User: The target is the FaeA-like protein from Enterobacterales: MTLHSSPVHTSQYPLYCDILITLRTLIPRQSKGQIIPPQDVWVTTRQISDAHDISIYKARLLLLDLVKLGLVIVSDGPVNNSLRWYPRQD

The starting nanobody, numbered sequentially along the chain, is: QVQLQESGGGLVQAGGSLRLSCAASGQTFNIAVMGWFRQAPGKEREFVALIFQDDGTTYYADSVQGRFTISRDNAETTVYLQMNSLKPEDTAVYYCAAFQFPGGGPGSSELYWGQGTQVTVSS

Predicted complex (target, then binder):
């Protein structure tokens, strides 16, 4: 087995899917054809950290990995002093 | 335990199409997500597509959006990847993945991988 220092690591995919499920649970289900809700109701890093019992730092890194994978979008900057996260919809 | 068997790989010219299949067997209850990843030589395994088994919601990597379609059969034990407008950069071993909740909440999931199927796109 070879460990890589790259930002996305396959050993983390179980946790990636767990986080994606949590994001979908925390965001109210949208009606068909609805636009993405305002960023102030998106999920905070703290909410993910708490839900998965991981550090804020680890939660942020995993969420950034999910953005790199195209599964999550991040707010246009801090909203009330925190970045916000939303599960990307097709 | 879940076993995943991919099929449908092969050699195809650029612009062509292939359809991959992945059959799940064994203890397939509570599979929440299935999907496809790929690994080109010398590169990390990367996300291609996912499908959520509860409502059929799909996700795609930007590099394949609009060209690839993930779908599932009625029994939800087989998933497919329809790959259209193939490019040489799509050349990789494609792996099926299944993400299963064994009855706990978040953080208790298991990830299963298939053996992989080779897709080679020639120019």
């Amino acid at each position: 087995m070879t460990l890589h220092s790259s930002p996305v690591h396959t050993s983390q995919y179980p946790l990636y899917c767990d986080i994606l499920i949590t994001l979908r649970t925390l965001i109210p289900r949208q009606s068909k054809g609805q636009i993405i809700p305002p960023q102030d109701v998106w999920v905070t890093t703290r909410q993910i950290s708490d839900a998965h019992d991981i550090s804020i730092y680890k939660a942020r890194l995993l969420l950034l990995d999910l953005v790199k994978l195209g599964l999550v979008i991040v707010s246009d900057g801090p909203v009330n002093n925190s970045l916000r996260w939303y599960p990307r919809q097709d | 335990q879940v076993q995943l068997q991919e099929s449908g790989g092969g050699l195809v010219q650029a612009g062509g199409s292939l359809r991959l299949s992945c059959a799940a067997s064994g203890q397939t209850f509570n599979i929440a997500v299935m999907g496809w990843f790929r690994q080109a030589p010398g590169k990390e395994r990367e996300f291609v597509a996912l499908i959520f088994q509860d409502d059929g919601t799909t996700y795609y990597a930007d590099s394949v959006q609009g060209r690839f379609t993930i779908s599932r059969d009625n029994a939800e034990t087989t998933v497919y990847l329809q790959m259209n407008s193939l490019k040489p950069e799509d050349t990789a071993v494609y792996y099926c993945a299944a993400f299963q909740f064994p009855g706990g909440g978040p953080g208790s999931s298991e990830l299963y991988w298939g053996q992989g199927t080779q897709v080679t796109v020639s120019s």

Advisor: All structures here are computer models, and all outcomes are predicted from them rather than measured.

User: What does L111W do in the binder's CDR3?

Advisor: The starting design has no reliable placement on the target, so L111 has no known partners. With tryptophan, the modelled interaction gets weaker. The mutant's placement is also uncertain, so contacts cannot explain why. The starting design remains the incumbent, the best so far.

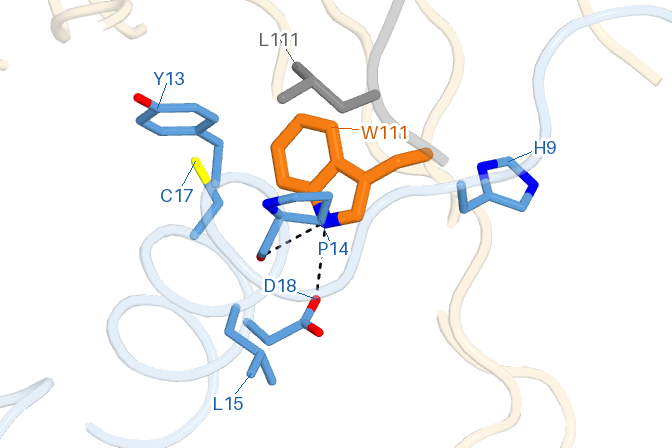
L111W near target Y13, P14, C17 and D18, with the old side chain gray, the new one orange and target residues blue. Dashes in these pictures mark polar contacts in a single prediction; the text counts only contacts that most of the models share.

User: What about G107S, in the same loop?

Advisor: G107 likewise has no dependable contacts. This mutant comes out behind in the prediction and is dropped. Serine allows fewer backbone shapes than glycine, but with the complex still unsettled, that explanation is a guess.

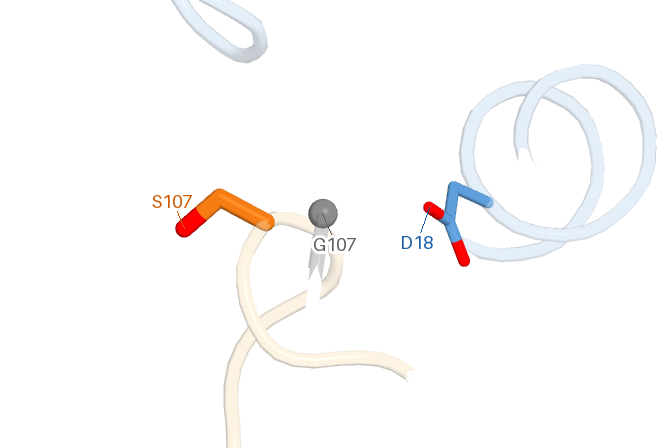
G107S beside target D18.

User: And D54L, which removes a negative charge from CDR2?

Advisor: The partners of D54 are unknown at this stage. Predicted affinity stays about level, and the incumbent stands. Neither version docks convincingly, so this says little about what the position needs.

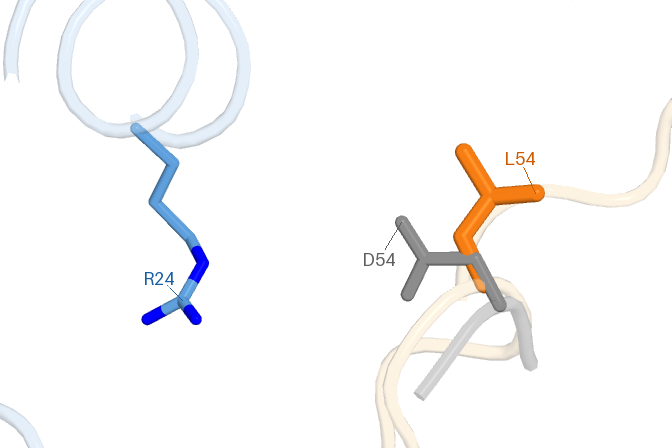
D54L beside target R24.

User: How does S109K fare in CDR3?

Advisor: S109 has no established contacts either. The lysine mutant is inferior by the score and is set aside. It too lacks a trustworthy orientation, leaving the cause unclear.

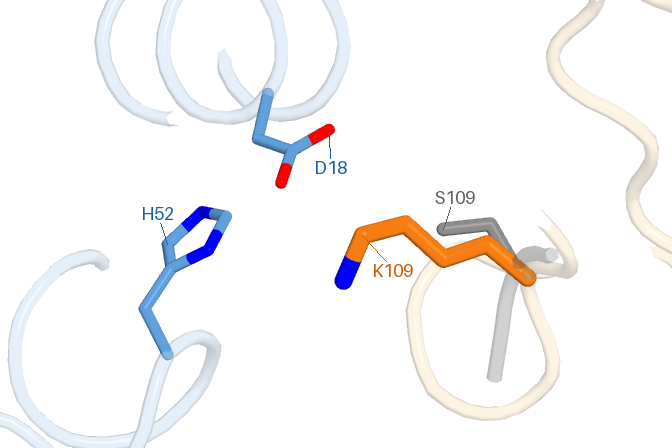
S109K near target D18 and H52, with the old binder laid onto the new pose.

User: What happens with V33P in CDR1 and S108R in CDR3 together?

Advisor: Neither old residue has reliable partners. With both substitutions, predicted affinity rises sharply, and this mutant becomes the incumbent. The binder now has a defined position, with P33 resting against target C17 and R108 just grazing target D18. Proline may stiffen CDR1, and arginine may suit the nearby negative charge, but neither can be credited separately.

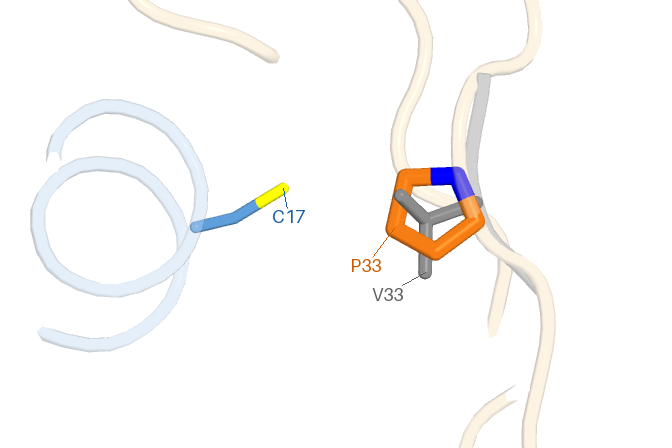
V33P beside target C17.

User: With those two in place, what does Y59M do?

Advisor: Y59, in CDR2, lies against target L20 and L71 and hydrogen-bonds to target R24. The modelled interaction gets weaker with methionine, so tyrosine stays. The binder's placement becomes uncertain. Methionine is hydrophobic, but it probably cannot replace a flat ring that covers the leucines while offering a polar hydroxyl.

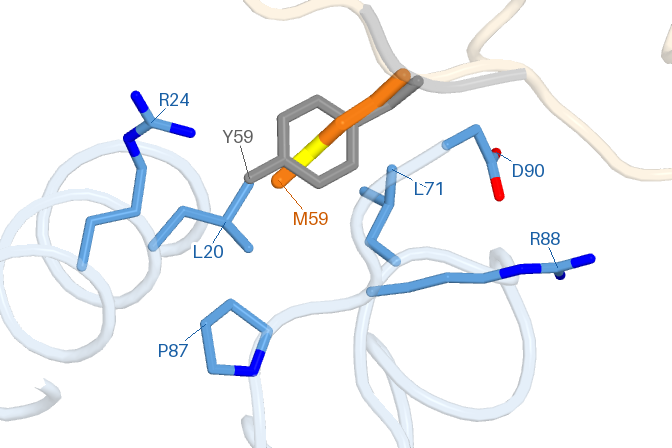
Y59M among target L20, R24, L71 and R88.

User: What about S109N?

Advisor: In the incumbent, S109 hydrogen-bonds to the backbone of target P14, and to target D18 through both its side chain and its backbone. Asparagine comes out behind in the prediction and is not kept. N109 only brushes target D18 and I21, and the binder shifts.

Binder P33 trades target C17 for I21, binder F99 trades target Y13 for I21, and binder E46 meets target Y13. The salt bridge from binder D62 to target R88 disappears. Serine's short reach seems to matter for holding the original arrangement.

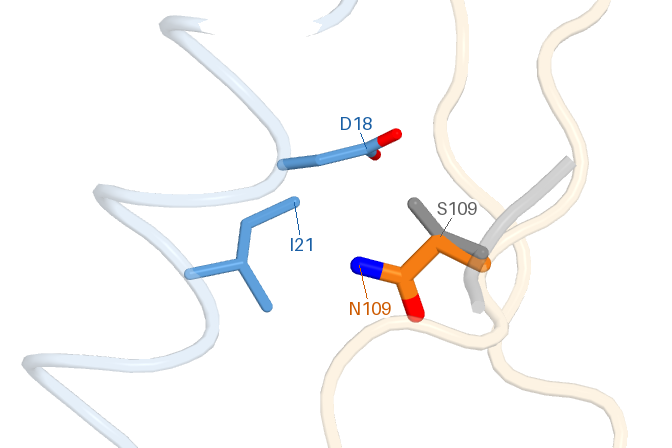
S109N near target D18 and I21, with the old binder laid onto the new pose.

User: How does D54W turn out?

Advisor: D54 now forms a salt bridge with target R24. Predicted affinity falls steeply with tryptophan, and the incumbent is unchanged. The mutant has no dependable docking position. Lost charge pairing and added bulk could both contribute. Leucine's earlier neutral result came in a design with no established bridge to lose.

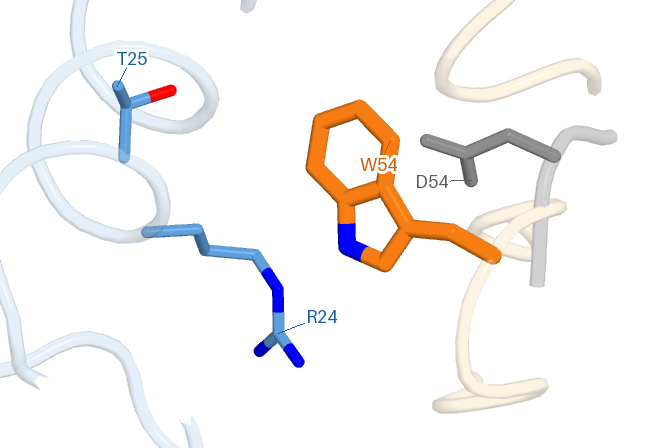
D54W near target R24 and T25.

User: And S109Y?

Advisor: This replaces the same serine, with its hydrogen bonds to target P14 and D18. The mutant is far inferior by the score and is discarded. The model can no longer place it with confidence. Tyrosine keeps a hydroxyl but holds it much farther out. Lysine, asparagine and tyrosine all trail serine, suggesting that this spot suits a small polar residue.

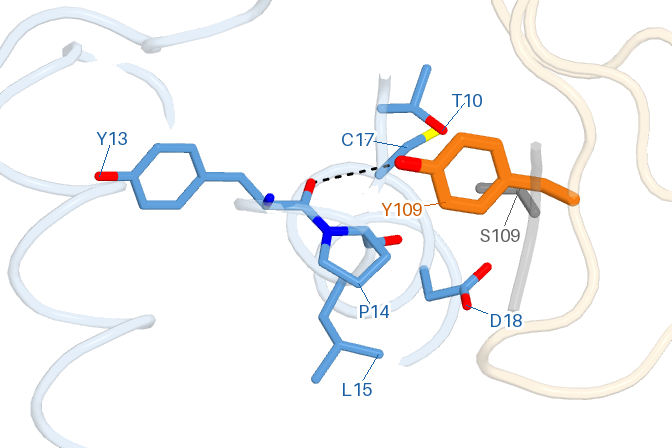
S109Y near target Y13, P14, C17 and D18.

User: What does F101R do in CDR3?

Advisor: F101 sits against target I21. With arginine, the modelled interaction gets stronger, making this the new incumbent. R101 keeps the I21 contact and adds a salt bridge to target D18, although binder S109 loses its bond to the target P14 backbone. Arginine probably works because its hydrocarbon stem can lie along the isoleucine while its charged tip reaches the aspartate.

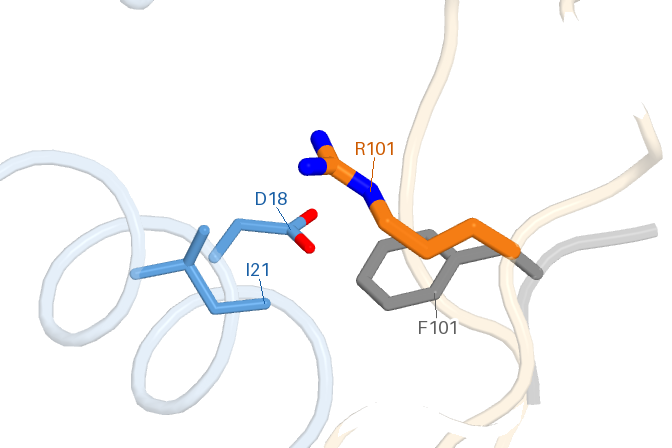
F101R beside target D18 and I21.

User: What about Y59R on that background?

Advisor: Here Y59 contacts target L20, L71 and R88. The mutant comes out far behind in the prediction, so Y59 is retained. No reliable arrangement emerges. As with methionine, the aromatic ring is gone, and arginine may also be repelled by target R24 and R88.

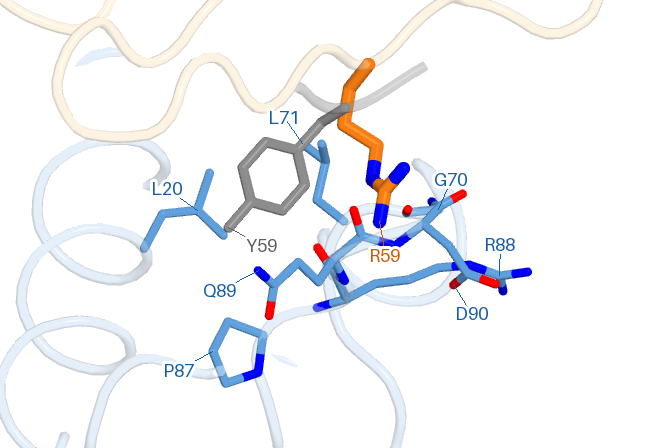
Y59R among target L20, L71, P87 and R88.

User: How does L50F fare in CDR2?

Advisor: L50 makes only glancing contact with target L20 and L71. Predicted affinity falls with phenylalanine, and leucine stays. F50 skims target Y13 instead, while binder R45 gains contact with target T10. The larger ring apparently adds no snug packing, though these small changes do not fully explain the loss.

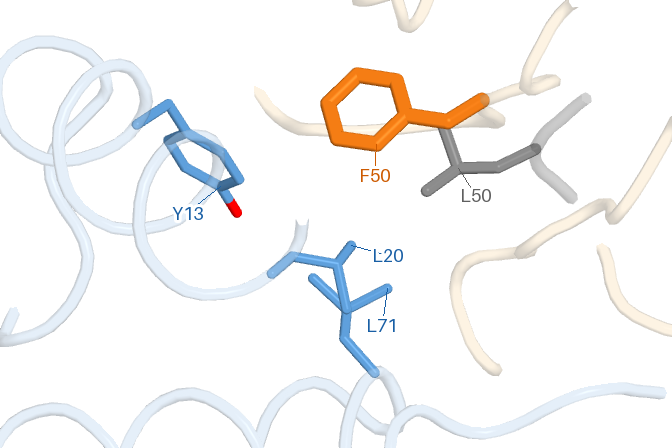
L50F near target Y13, L20 and L71.

User: What happens when D55P in CDR2 is combined with G107Y in CDR3?

Advisor: D55 makes a salt bridge to target R24, and G107 lightly touches target D18. The modelled interaction gets much weaker, and neither substitution is carried forward. The complex loses its defined geometry. Proline removes a charge partner and tyrosine may crowd or constrain CDR3, but their effects cannot be separated.

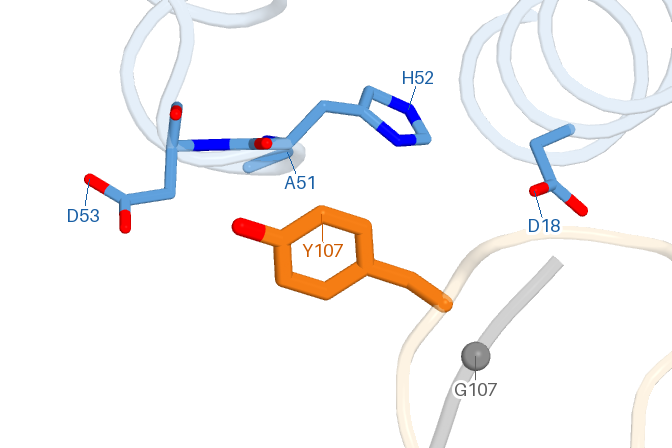
G107Y near target D18, A51, H52 and D53.

User: And T57A, in CDR2?

Advisor: T57 has marginal contact with target R24 and Q89. The alanine mutant is superior by the score and takes over as incumbent. A57 nestles against target Q89. Removing threonine's branched side chain plausibly permits a closer approach, at little cost because its hydroxyl had no evident bond to the target.

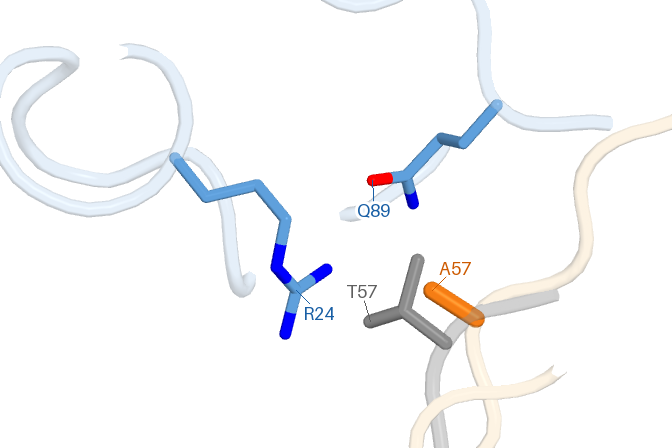
T57A near target R24 and Q89.

User: What does F52Q do?

Advisor: F52, also in CDR2, covers target L20, I21 and R24. Glutamine brings a large fall in predicted affinity and is rejected. The mutant's position is uncertain. A polar amide is probably a poor substitute for a ring spanning two hydrophobic side chains and the arginine.

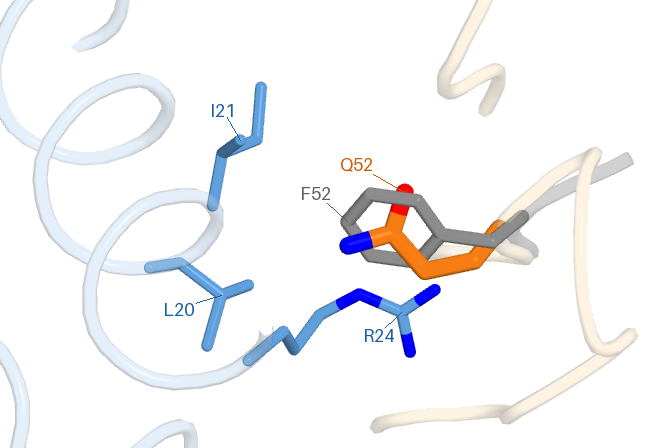
F52Q near target L20, I21 and R24, with the mutant laid onto the earlier design's pose.

User: How about N30G in CDR1 with G105P in CDR3?

Advisor: Neither N30 nor G105 touches the target consistently. The pair comes out behind in the prediction, so the incumbent holds. The new residues make no lasting contact either. Altered loop flexibility is a possible cause, but the contacts offer no explanation.

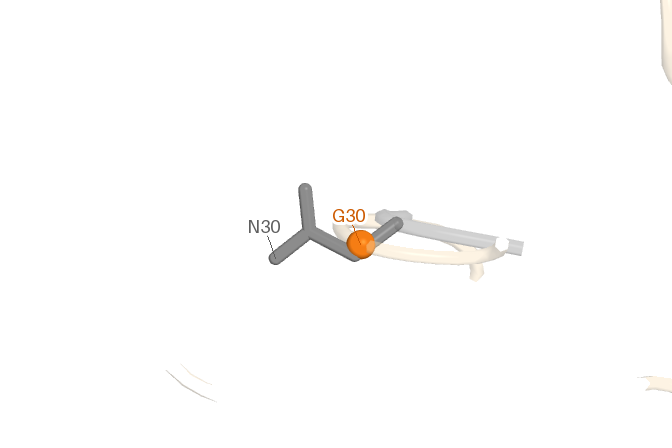
N30G, with no target residue close enough to be drawn.

User: What about D55K together with Y59R?

Advisor: D55 pairs with target R24. Y59 now contacts target L20, L71, P87, R88 and Q89, and hydrogen-bonds to R24. This mutant is far inferior by the score, and both original residues stay. Its docking is unresolved. Two positive charges near the target's arginines are plausibly unfavorable, but Y59R alone already causes a large predicted loss, so the share due to D55K is unknown.

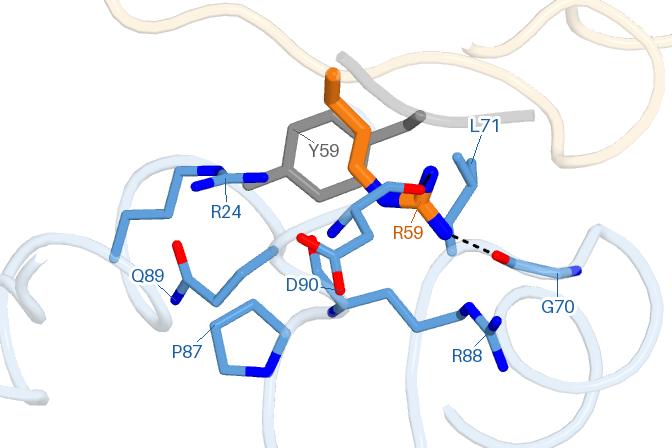
Y59R near target R24, L71, R88 and D90.

User: Which design is best overall?

Advisor: The one carrying V33P, T57A, F101R and S108R, which comes out far ahead of the start in the prediction and has a confidently modelled interface. Its sequence is: QVQLQESGGGLVQAGGSLRLSCAASGQTFNIAPMGWFRQAPGKEREFVALIFQDDGATYYADSVQGRFTISRDNAETTVYLQMNSLKPEDTAVYYCAAFQRPGGGPGRSELYWGQGTQVTVSS

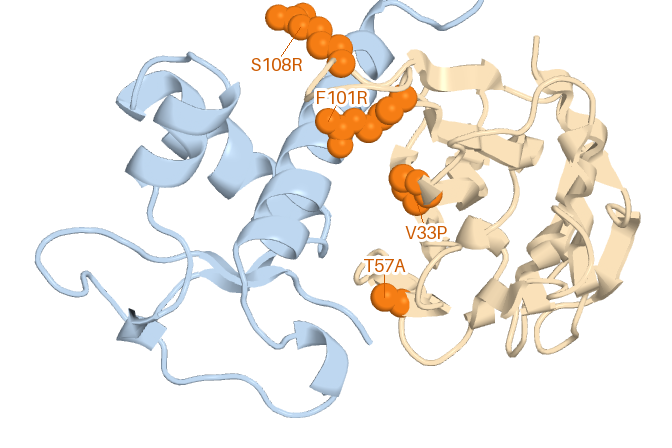
The final complex, with the target pale blue, the binder pale orange and side chains that differ from the start as orange spheres.

User: So what does this target want from a binder?

Advisor: The predictions favor aromatic and acidic residues in CDR2. Binder F52 and Y59 cover the target's hydrophobic L20, I21 and L71, while binder D54 and D55 pair with target R24. A small residue at binder position 57 suits target Q89.

Around target D18, they favor a short hydrogen-bonding serine at binder position 109 and arginine at 101, although the R101 salt bridge is not among the final model's main contacts. P33, against target C17, and R108 are supported only as a pair.

Binder F37, R45, F47, F99, L111 and W113 provide packing along target T10, Y13, P14 and C17. At the target's tail, binder D62 pairs with R88, and binder T58, Y60 and Q65 meet D90. Of these supporting residues, only L111 is varied, so the case for the rest comes from contacts alone.

The predictions argue against losing the rings at binder positions 52 and 59, enlarging 50, 109 or 111, replacing the glycine at 107, or giving up the acidic partners of target R24.